Editing a minibinder against a cyanovirin-N domain protein

A phenylalanine on one of the target's strands offers its ring to several side chains of the starting design, a 63-residue minibinder. The target is a cyanovirin-N domain-containing protein from Monilinia vaccinii-corymbosi. All structures and outcomes here come from computer prediction, and none has been measured.

Target sequence: MAKLSFSVLIISLLASVANAQQPTQGAVLGFLDNSICNIPTAFLNNDPGSVDYGKLTVECPPNSGVLRTIWLDKCISVSANGHLQWDAKNPGFLRKCSGCRLVRNRVVECSCSKGFTSIALSDGILFDKDSGNLLCPGGLLTSRS

Starting binder: MNYDDMLEIEFRFPISEDVKIRIVIRIFLDDDGDLVIIIQILITVGGHTIYIMIRIIIPKDDD

Predicted starting complex, target first:
């Protein structure tokens, strides 16, 4: 007899305050690296008419049934050269870009002031298991070095 | 796990000016070889959103 597991997850409309919090010390892996968050559940609200425009939702940890959110517009800016970049101090890319989409649940691609550009989400977003928050410290994560 | 082989199907239903439905279906084999179907439903009403995720796991034949 086949086992069927059915899980329904509903997220409140309340906006999460994605203030920069210091991650726990030590090597830090991005949230999409190896068993930290459930990559196939990553979902970007890319509707400019939505109050949740730019909200990324993902299950963390995998198979926990718990959805975590982060506002990408508070994490990412557009550089002077027109590239998406991690920026926790002066973020804001959605007003400068169009056609943003989540590609293969890992990459945000947009058309911005100088053309097509992309940013890999796991390079700048981590999941802090102690707080239960997705965080964007404002640069590339040190675990990549 | 190699999610590059994951199938993704997206539907958008602009019901009215105020009501939009977006459905994303993702289908893949997990590390155990089970077929996993993720159904993500975003309902937008007057700019406000409700997000629903449905996960269906169909075990492979050789349990």
């Amino acid at each position: 007899m086949a086992k069927l597991s059915f899980s329904v997850l509903i997220i409140s409309l309340l906006a999460s305050v994605a203030n920069a919090q210091q991650p726990t010390q030590g090597a830090v892996l991005g949230f999409l690296d190896n068993s930290i968050c459930n990559i196939p559940t990553a979902f970007l609200n890319n509707d400019p008419g939505s109050v949740d425009y730019g909200k990324l939702t993902v299950e963390c940890p995998p198979n926990s049934g718990v959805l975590r959110t982060i506002w990408l517009d508070k994490c990412i800016s557009v550089s002077a050269n027109g590239h998406l970049q991690w920026d926790a101090k002066n973020p804001g890319f959605l007003r400068k870009c169009s056609g943003c989409r989540l590609v293969r649940n890992r990459v945000v691609e947009c058309s911005c002031s100088k053309g097509f550009t992309s940013i890999a989400l796991s390079d700048g977003i981590l999941f802090d298991k102690d707080s239960g928050n997705l965080l964007c410290p404002g640069g590339l994560l040190t675990s990549r070095s | 796990m190699n999610y590059d082989d994951m199938l993704e199907i997206e539907f958008r239903f602009p019901i009215s000016e105020d009501v939009k439905i977006r459905i994303v279906i993702r289908i893949f084999l997990d590390d155990d070889g089970d077929l996993v179907i993720i159904i993500q439903i975003l309902i937008t009403v007057g700019g406000h959103t409700i997000y629903i995720m449905i996960r269906i796991i169909i075990p492979k034949d050789d349990d």

Every edit is made to the binder, on the current lead, which is initially the starting design.

What does F28L do to a second-strand phenylalanine that rests against target Pro40? Predicted binding is reduced, and the model cannot place the binder reliably. Aromatic rings stack well on proline, which leucine may be unable to imitate.

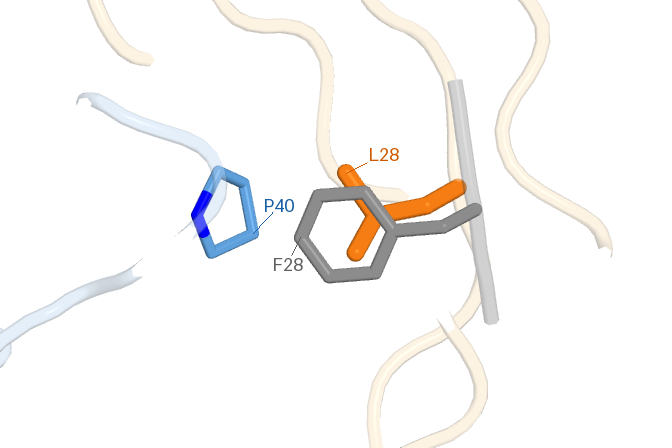
F28L near target Pro40, with the old side chain gray, the new one orange and target residues blue. Dashes in these pictures mark polar contacts in a single prediction; some don't hold up in repeat predictions, and the text doesn't count them.

How does R12V fare, given that this first-strand arginine hydrogen-bonds to target Asn46? It comes out behind in the prediction, with no dependable pose. Valine is short and has no side-chain donor, so losing that bond is a plausible cause.

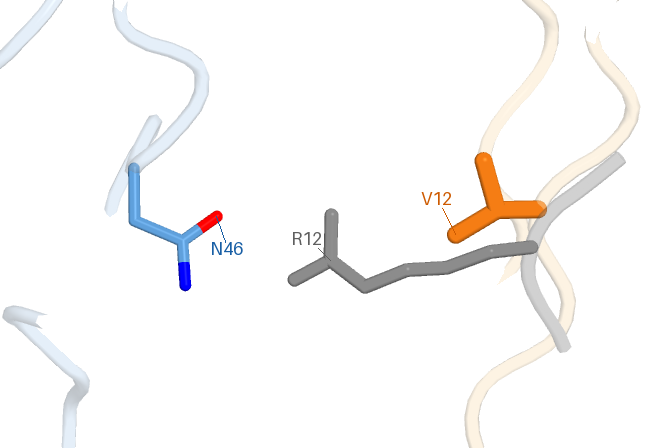
R12V near target Asn46.

What follows from combining R26P and I54V? Binder Arg26, on the second strand, hydrogen-bonds to the backbone of target Pro40 and Ala42 and both bonds to and lies against Asn105, while fourth-strand Ile54 has no lasting target contact. The pair is predicted to be damaging, and the pose is uncertain. Proline lacks donors and disrupts strands, making it the likelier cause, though the edits are not separated.

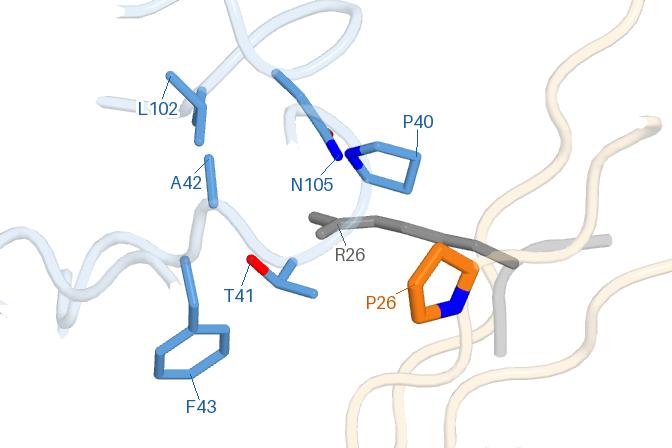
R26P near target Pro40, Ala42 and Asn105.

What about D4H with R22Q? Binder Asp4, in a loop, forms salt bridges with target Arg104 and Arg106. Second-strand Arg22 lies against target Phe43 and hydrogen-bonds to Asn46 and the Leu44 backbone. The predicted effect is negative, and no reliable pose emerges. Both edits remove a charge, and either could be responsible.

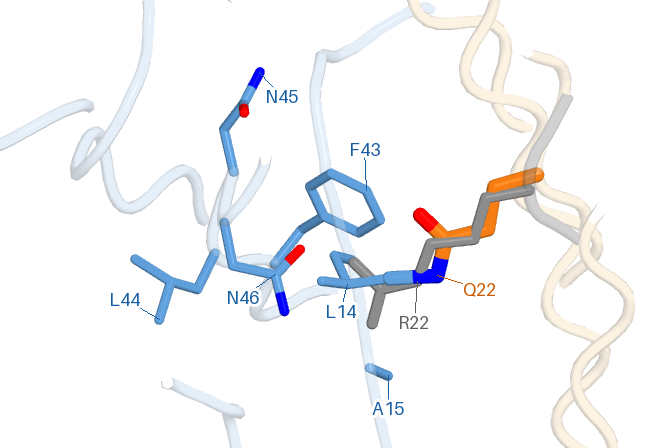
R22Q near target Phe43, Leu44 and Asn46.

Can tyrosine, through R26Y, take over the arginine's bonds to target Pro40, Ala42 and Asn105? The variant is a poorer predicted binder, with an unsettled pose. A rigid ring probably cannot reach the backbone carbonyls as a flexible, positively charged chain does.

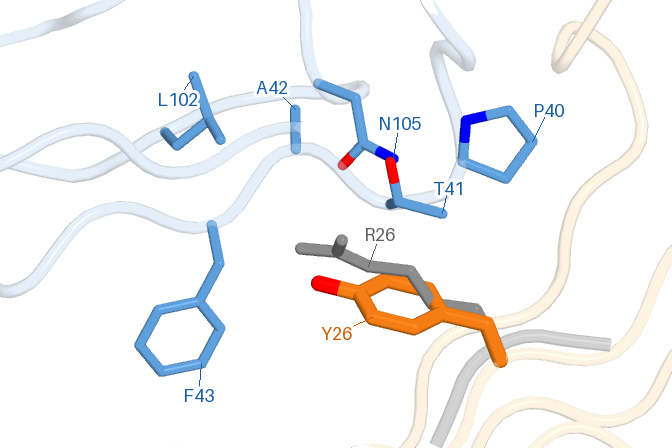
R26Y laid onto the earlier design's pose, near target Pro40, Ala42 and Asn105.

What happens when K20R replaces the second-strand lysine that pairs with target Asp47? Predicted binding is improved, and this becomes the current lead. The salt bridge persists. Binder Thr44 gains a hydrogen bond to Asp47 and binder Ile56 meets target Leu4 and Phe6, while binder Gly47 loses its bond to Ser50. Arginine's broader charged group may suit the carboxylate better, though these other shifts could contribute.

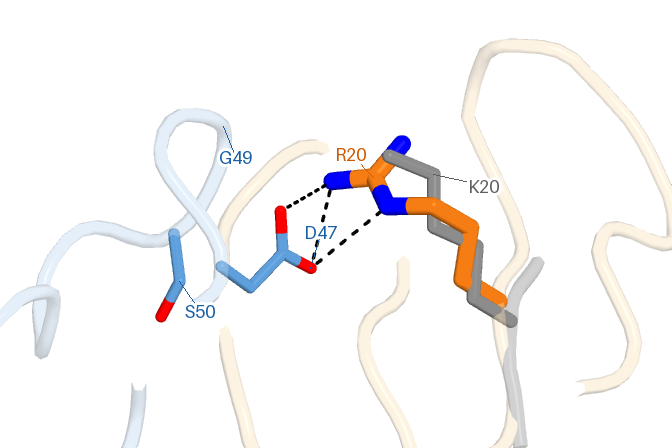
K20R near target Asp47, Gly49 and Ser50.

How does R22E affect the position that touches target Phe43, Leu44 and Asn46? Predicted binding is sharply reduced, and the binder has no trustworthy placement. Glutamate cannot donate a hydrogen bond to a backbone carbonyl, and its negative charge probably suits the aromatic ring poorly.

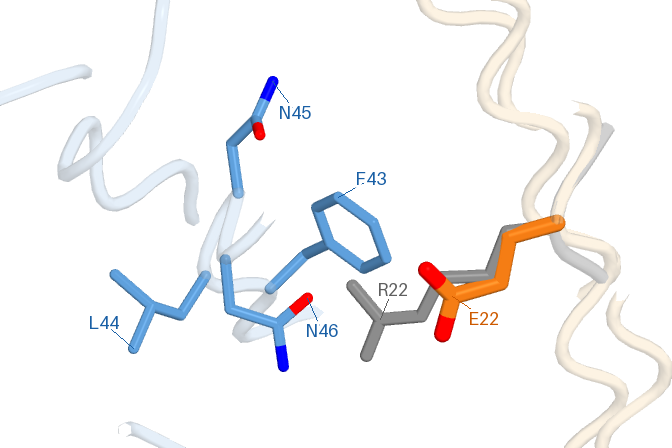
R22E near target Phe43, Leu44 and Asn46.

What does I52Y do at a fourth-strand position that only grazes target Val8, Leu9 and Ile10? It falls far behind in the prediction, without a dependable pose. Such faint contacts do not explain the loss, though the larger ring might disturb the binder's own packing.

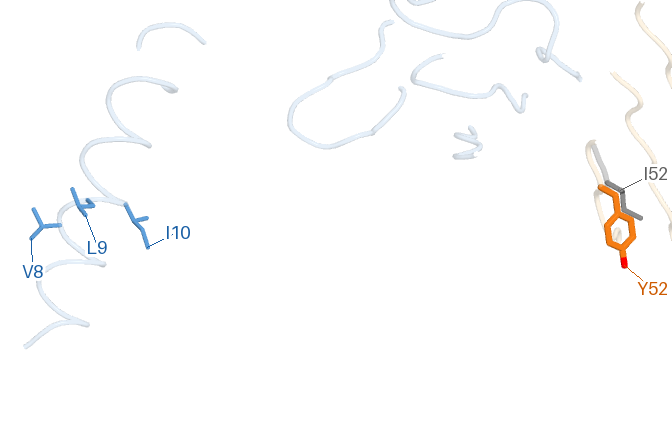
I52Y near target Val8, Leu9 and Ile10.

How do F28Y and H48E fare together, when binder Phe28 rests on target Pro40 and fourth-strand His48 on target Leu13? The pair comes out ahead in the prediction, and both edits are carried forward. Tyr28 keeps a ring against Pro40, whereas Glu48 only brushes target Val51. Binder Tyr51 loses contact with target Ile11, as does binder Ile56 with Leu4. The contacts do not explain the gain, and neither edit can be credited alone.

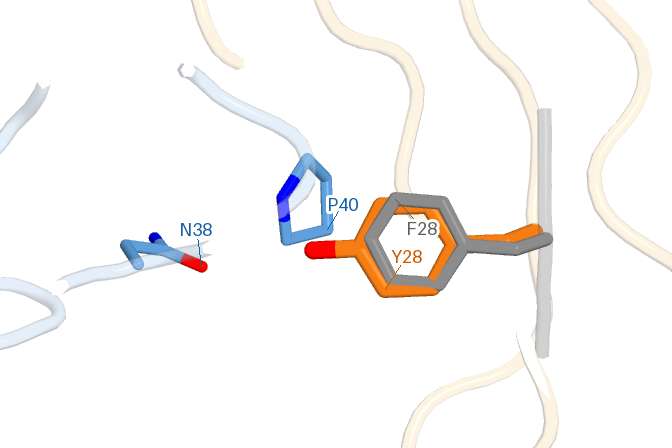
F28Y near target Asn38 and Pro40.

What results from R20E with R55Y, where binder Arg20 forms a salt bridge with target Asp47 and fourth-strand Arg55 with target Glu59? The predicted effect is strongly negative, and the pose is uncertain. Neither replacement can pair with an acid, and Glu20 may repel Asp47, but their shares of the loss are unknown.

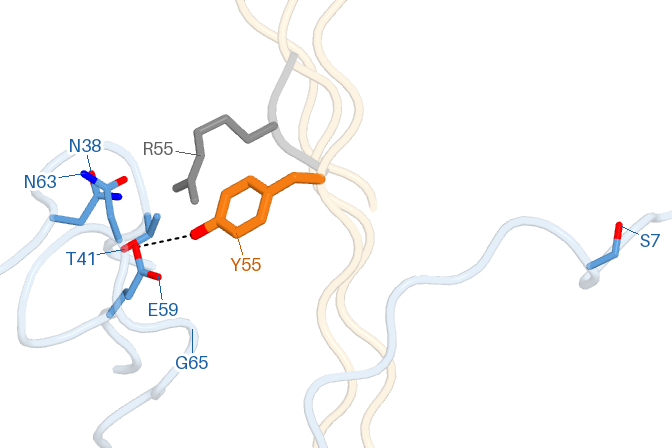
R55Y near target Thr41, Glu59 and Asn63.

Can R22M stand in for the arginine that lies on target Phe43 and bonds to Leu44 and Asn46? It is a much poorer predicted binder. Methionine still touches Phe43, but the hydrogen bonds are gone. Together with the glutamate result, this suggests that the position needs a long hydrogen-bond donor as well as packing.

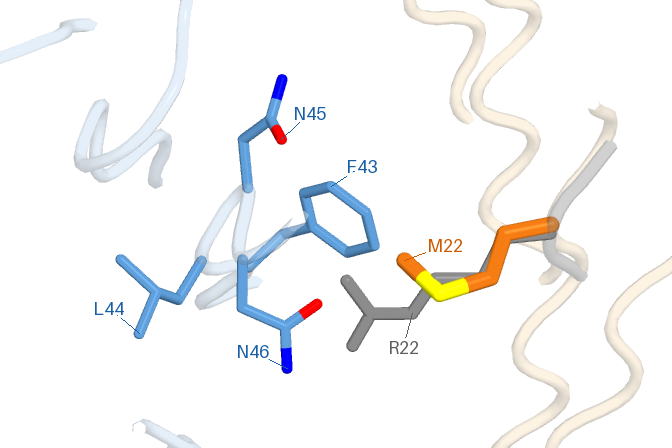
R22M near target Phe43, Leu44 and Asn46.

How does R26Y behave in the current lead, where the arginine still bonds to target Pro40, Ala42 and Asn105? Predicted binding is greatly reduced, again with no reliable pose. Seeing this in a second background supports a mismatch between the ring and this polar spot.

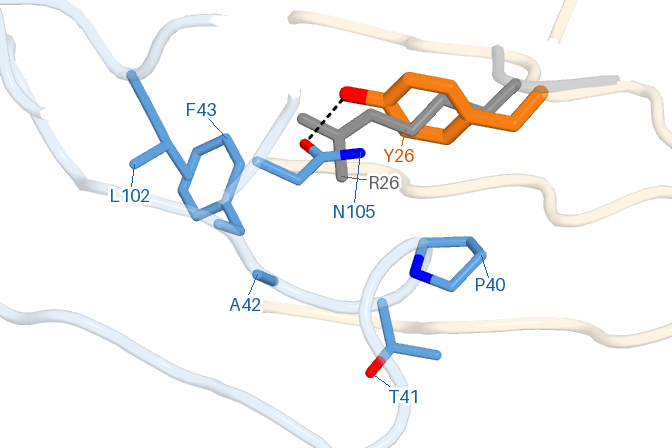
R26Y near target Pro40, Ala42 and Asn105.

What does Y51I do to the fourth-strand tyrosine nestled against target Phe43, Thr57 and Leu67? It is predicted to be very damaging, and the model cannot settle on a placement. Isoleucine lacks both the ring and the hydroxyl, and either might matter.

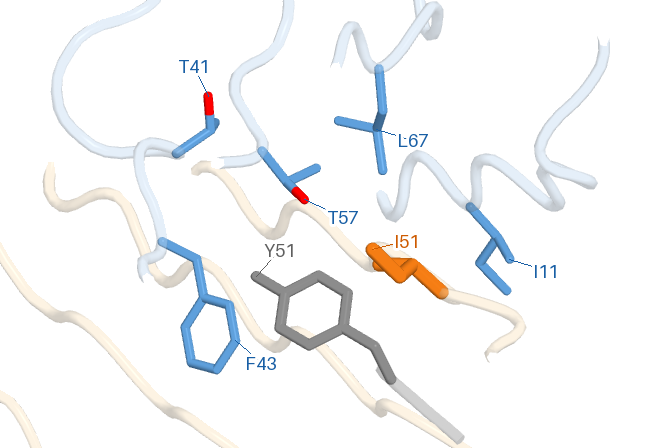
Y51I near target Phe43, Thr57 and Leu67.

And Y51F, which removes only the hydroxyl from the ring touching target Phe43, Thr57 and Leu67? It comes out far behind in the prediction. The ring keeps those neighbors, and binder Tyr3 even gains a hydrogen bond to target Asn34. The hydroxyl therefore seems important, although the contacts do not show why.

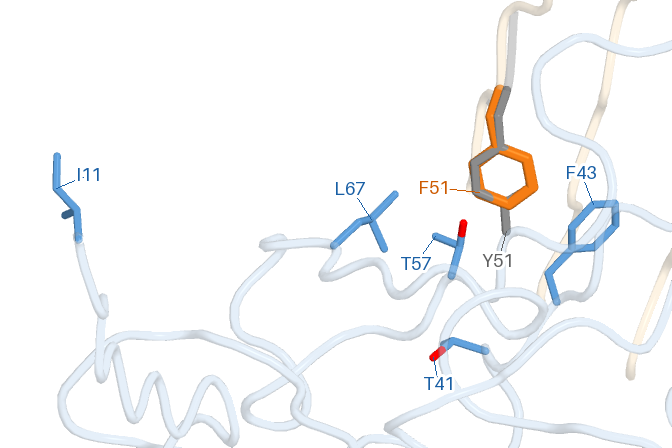
Y51F near target Phe43, Thr57 and Leu67.

What comes of T49S, at a fourth-strand threonine hydrogen-bonded to target Asp52? The edit is predicted to be advantageous and joins the current lead. Serine bonds to target Asn45 and Ser50 instead. Losing the methyl group may free the hydroxyl to turn toward these partners.

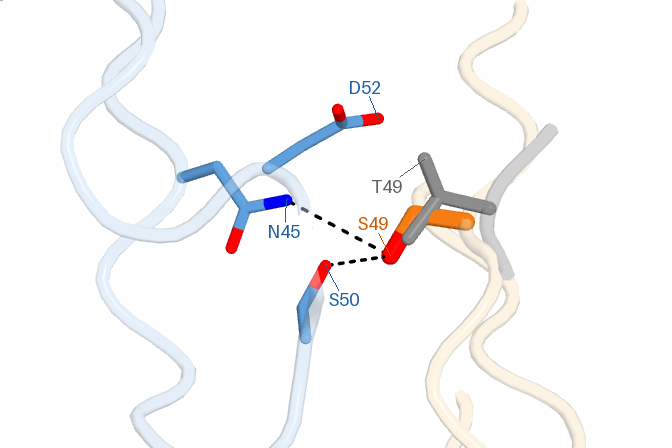
T49S near target Asn45, Ser50 and Asp52.

What is the effect of E48D, which shortens an acid that just brushes target Val51? Predicted binding is essentially unchanged, and the current lead keeps glutamate. Aspartate makes the same marginal contact with the same charge, so length probably matters little here.

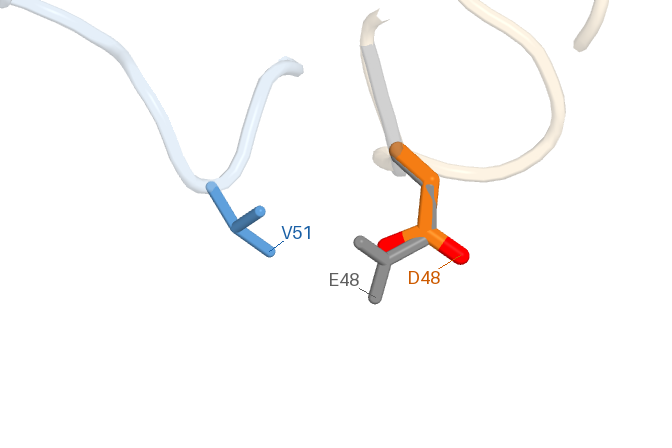
E48D near target Val51.

How does T44N fare, when this third-strand threonine bonds to target Asp47 and sits against Ser50? Predicted binding drops steeply. Asparagine still touches Ser50 and now bonds to it rather than Asp47, while binder Ser49 trades target Asn45 for Asp52. The larger amide seems to rearrange a polar network that threonine fits well.

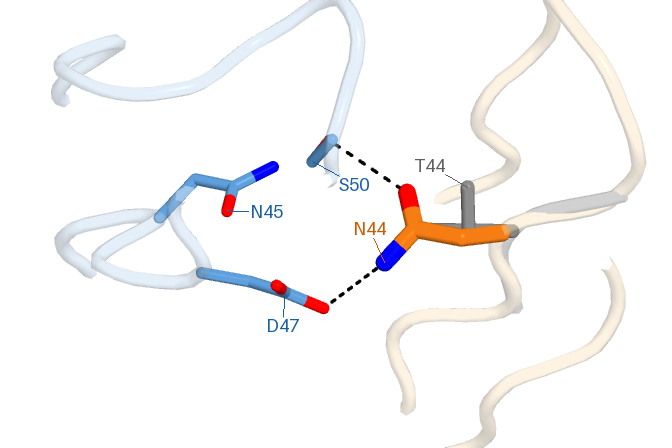
T44N near target Asn45, Asp47 and Ser50, with the old binder laid onto the new pose.

What does R26K make of the arginine's bonds to target Asn105 and the backbone of Pro40 and Ala42? The variant is a better predicted binder and becomes the current lead. Lysine retains those bonds, although it no longer lies against Asn105. Unlike proline or tyrosine, it preserves a flexible, charged donor, and its compact tip may fit among the carbonyls more easily than arginine's.

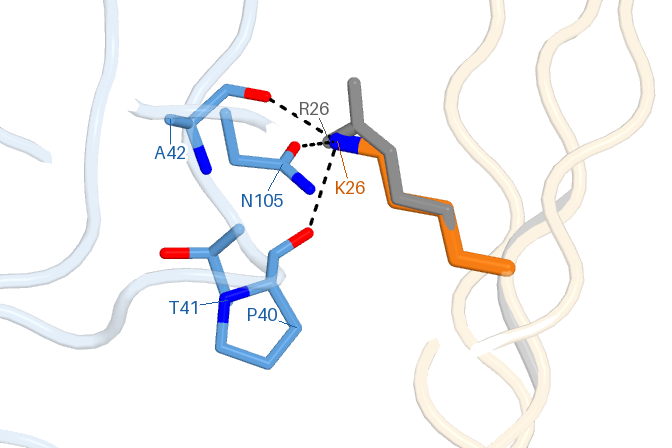
R26K near target Pro40, Ala42 and Asn105, with the old binder laid onto the new pose.

What happens with V24W, at a second-strand valine now in only light contact with target Phe43? Predicted binding is reduced, so the edit is dropped. Tryptophan does press against Phe43, but binder Arg22 loses both that ring and its bond to the Leu44 backbone. The bulky newcomer probably crowds the arginine out.

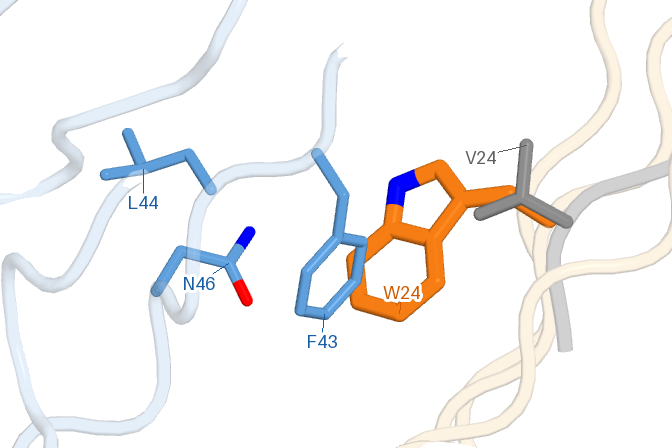
V24W near target Phe43, Leu44 and Asn46.

The best design overall carries K20R, R26K, F28Y, H48E and T49S. It is a far better predicted binder than the start, and its interface is modelled with confidence.

Final binder: MNYDDMLEIEFRFPISEDVRIRIVIKIYLDDDGDLVIIIQILITVGGESIYIMIRIIIPKDDD

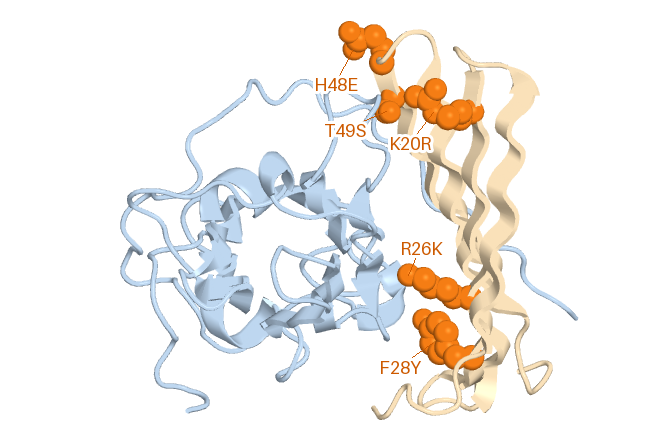
The whole final complex, with the target pale blue, the binder pale orange and side chains that differ from the start as orange spheres.

Around target Phe43, the predictions favor arginine at binder position 22, which both packs and hydrogen-bonds, tyrosine with its hydroxyl at 51, and a modest side chain such as valine at 24. Near target Pro40, they favor an aromatic ring at binder position 28 and a flexible, positive donor at 26, preferably lysine. Target Asp47 is best met by arginine at binder position 20 and threonine at 44, with serine at 49 reaching target Asn45 and Ser50. Binder Arg55 pairs with target Glu59, though its value is not tested alone, and position 48 accepts either acid.

The predictions weigh against removing the donors at binder positions 12 and 22, placing a ring at 26, adding bulk at 24, 44 or 52, and substituting a purely hydrophobic side chain for Tyr51.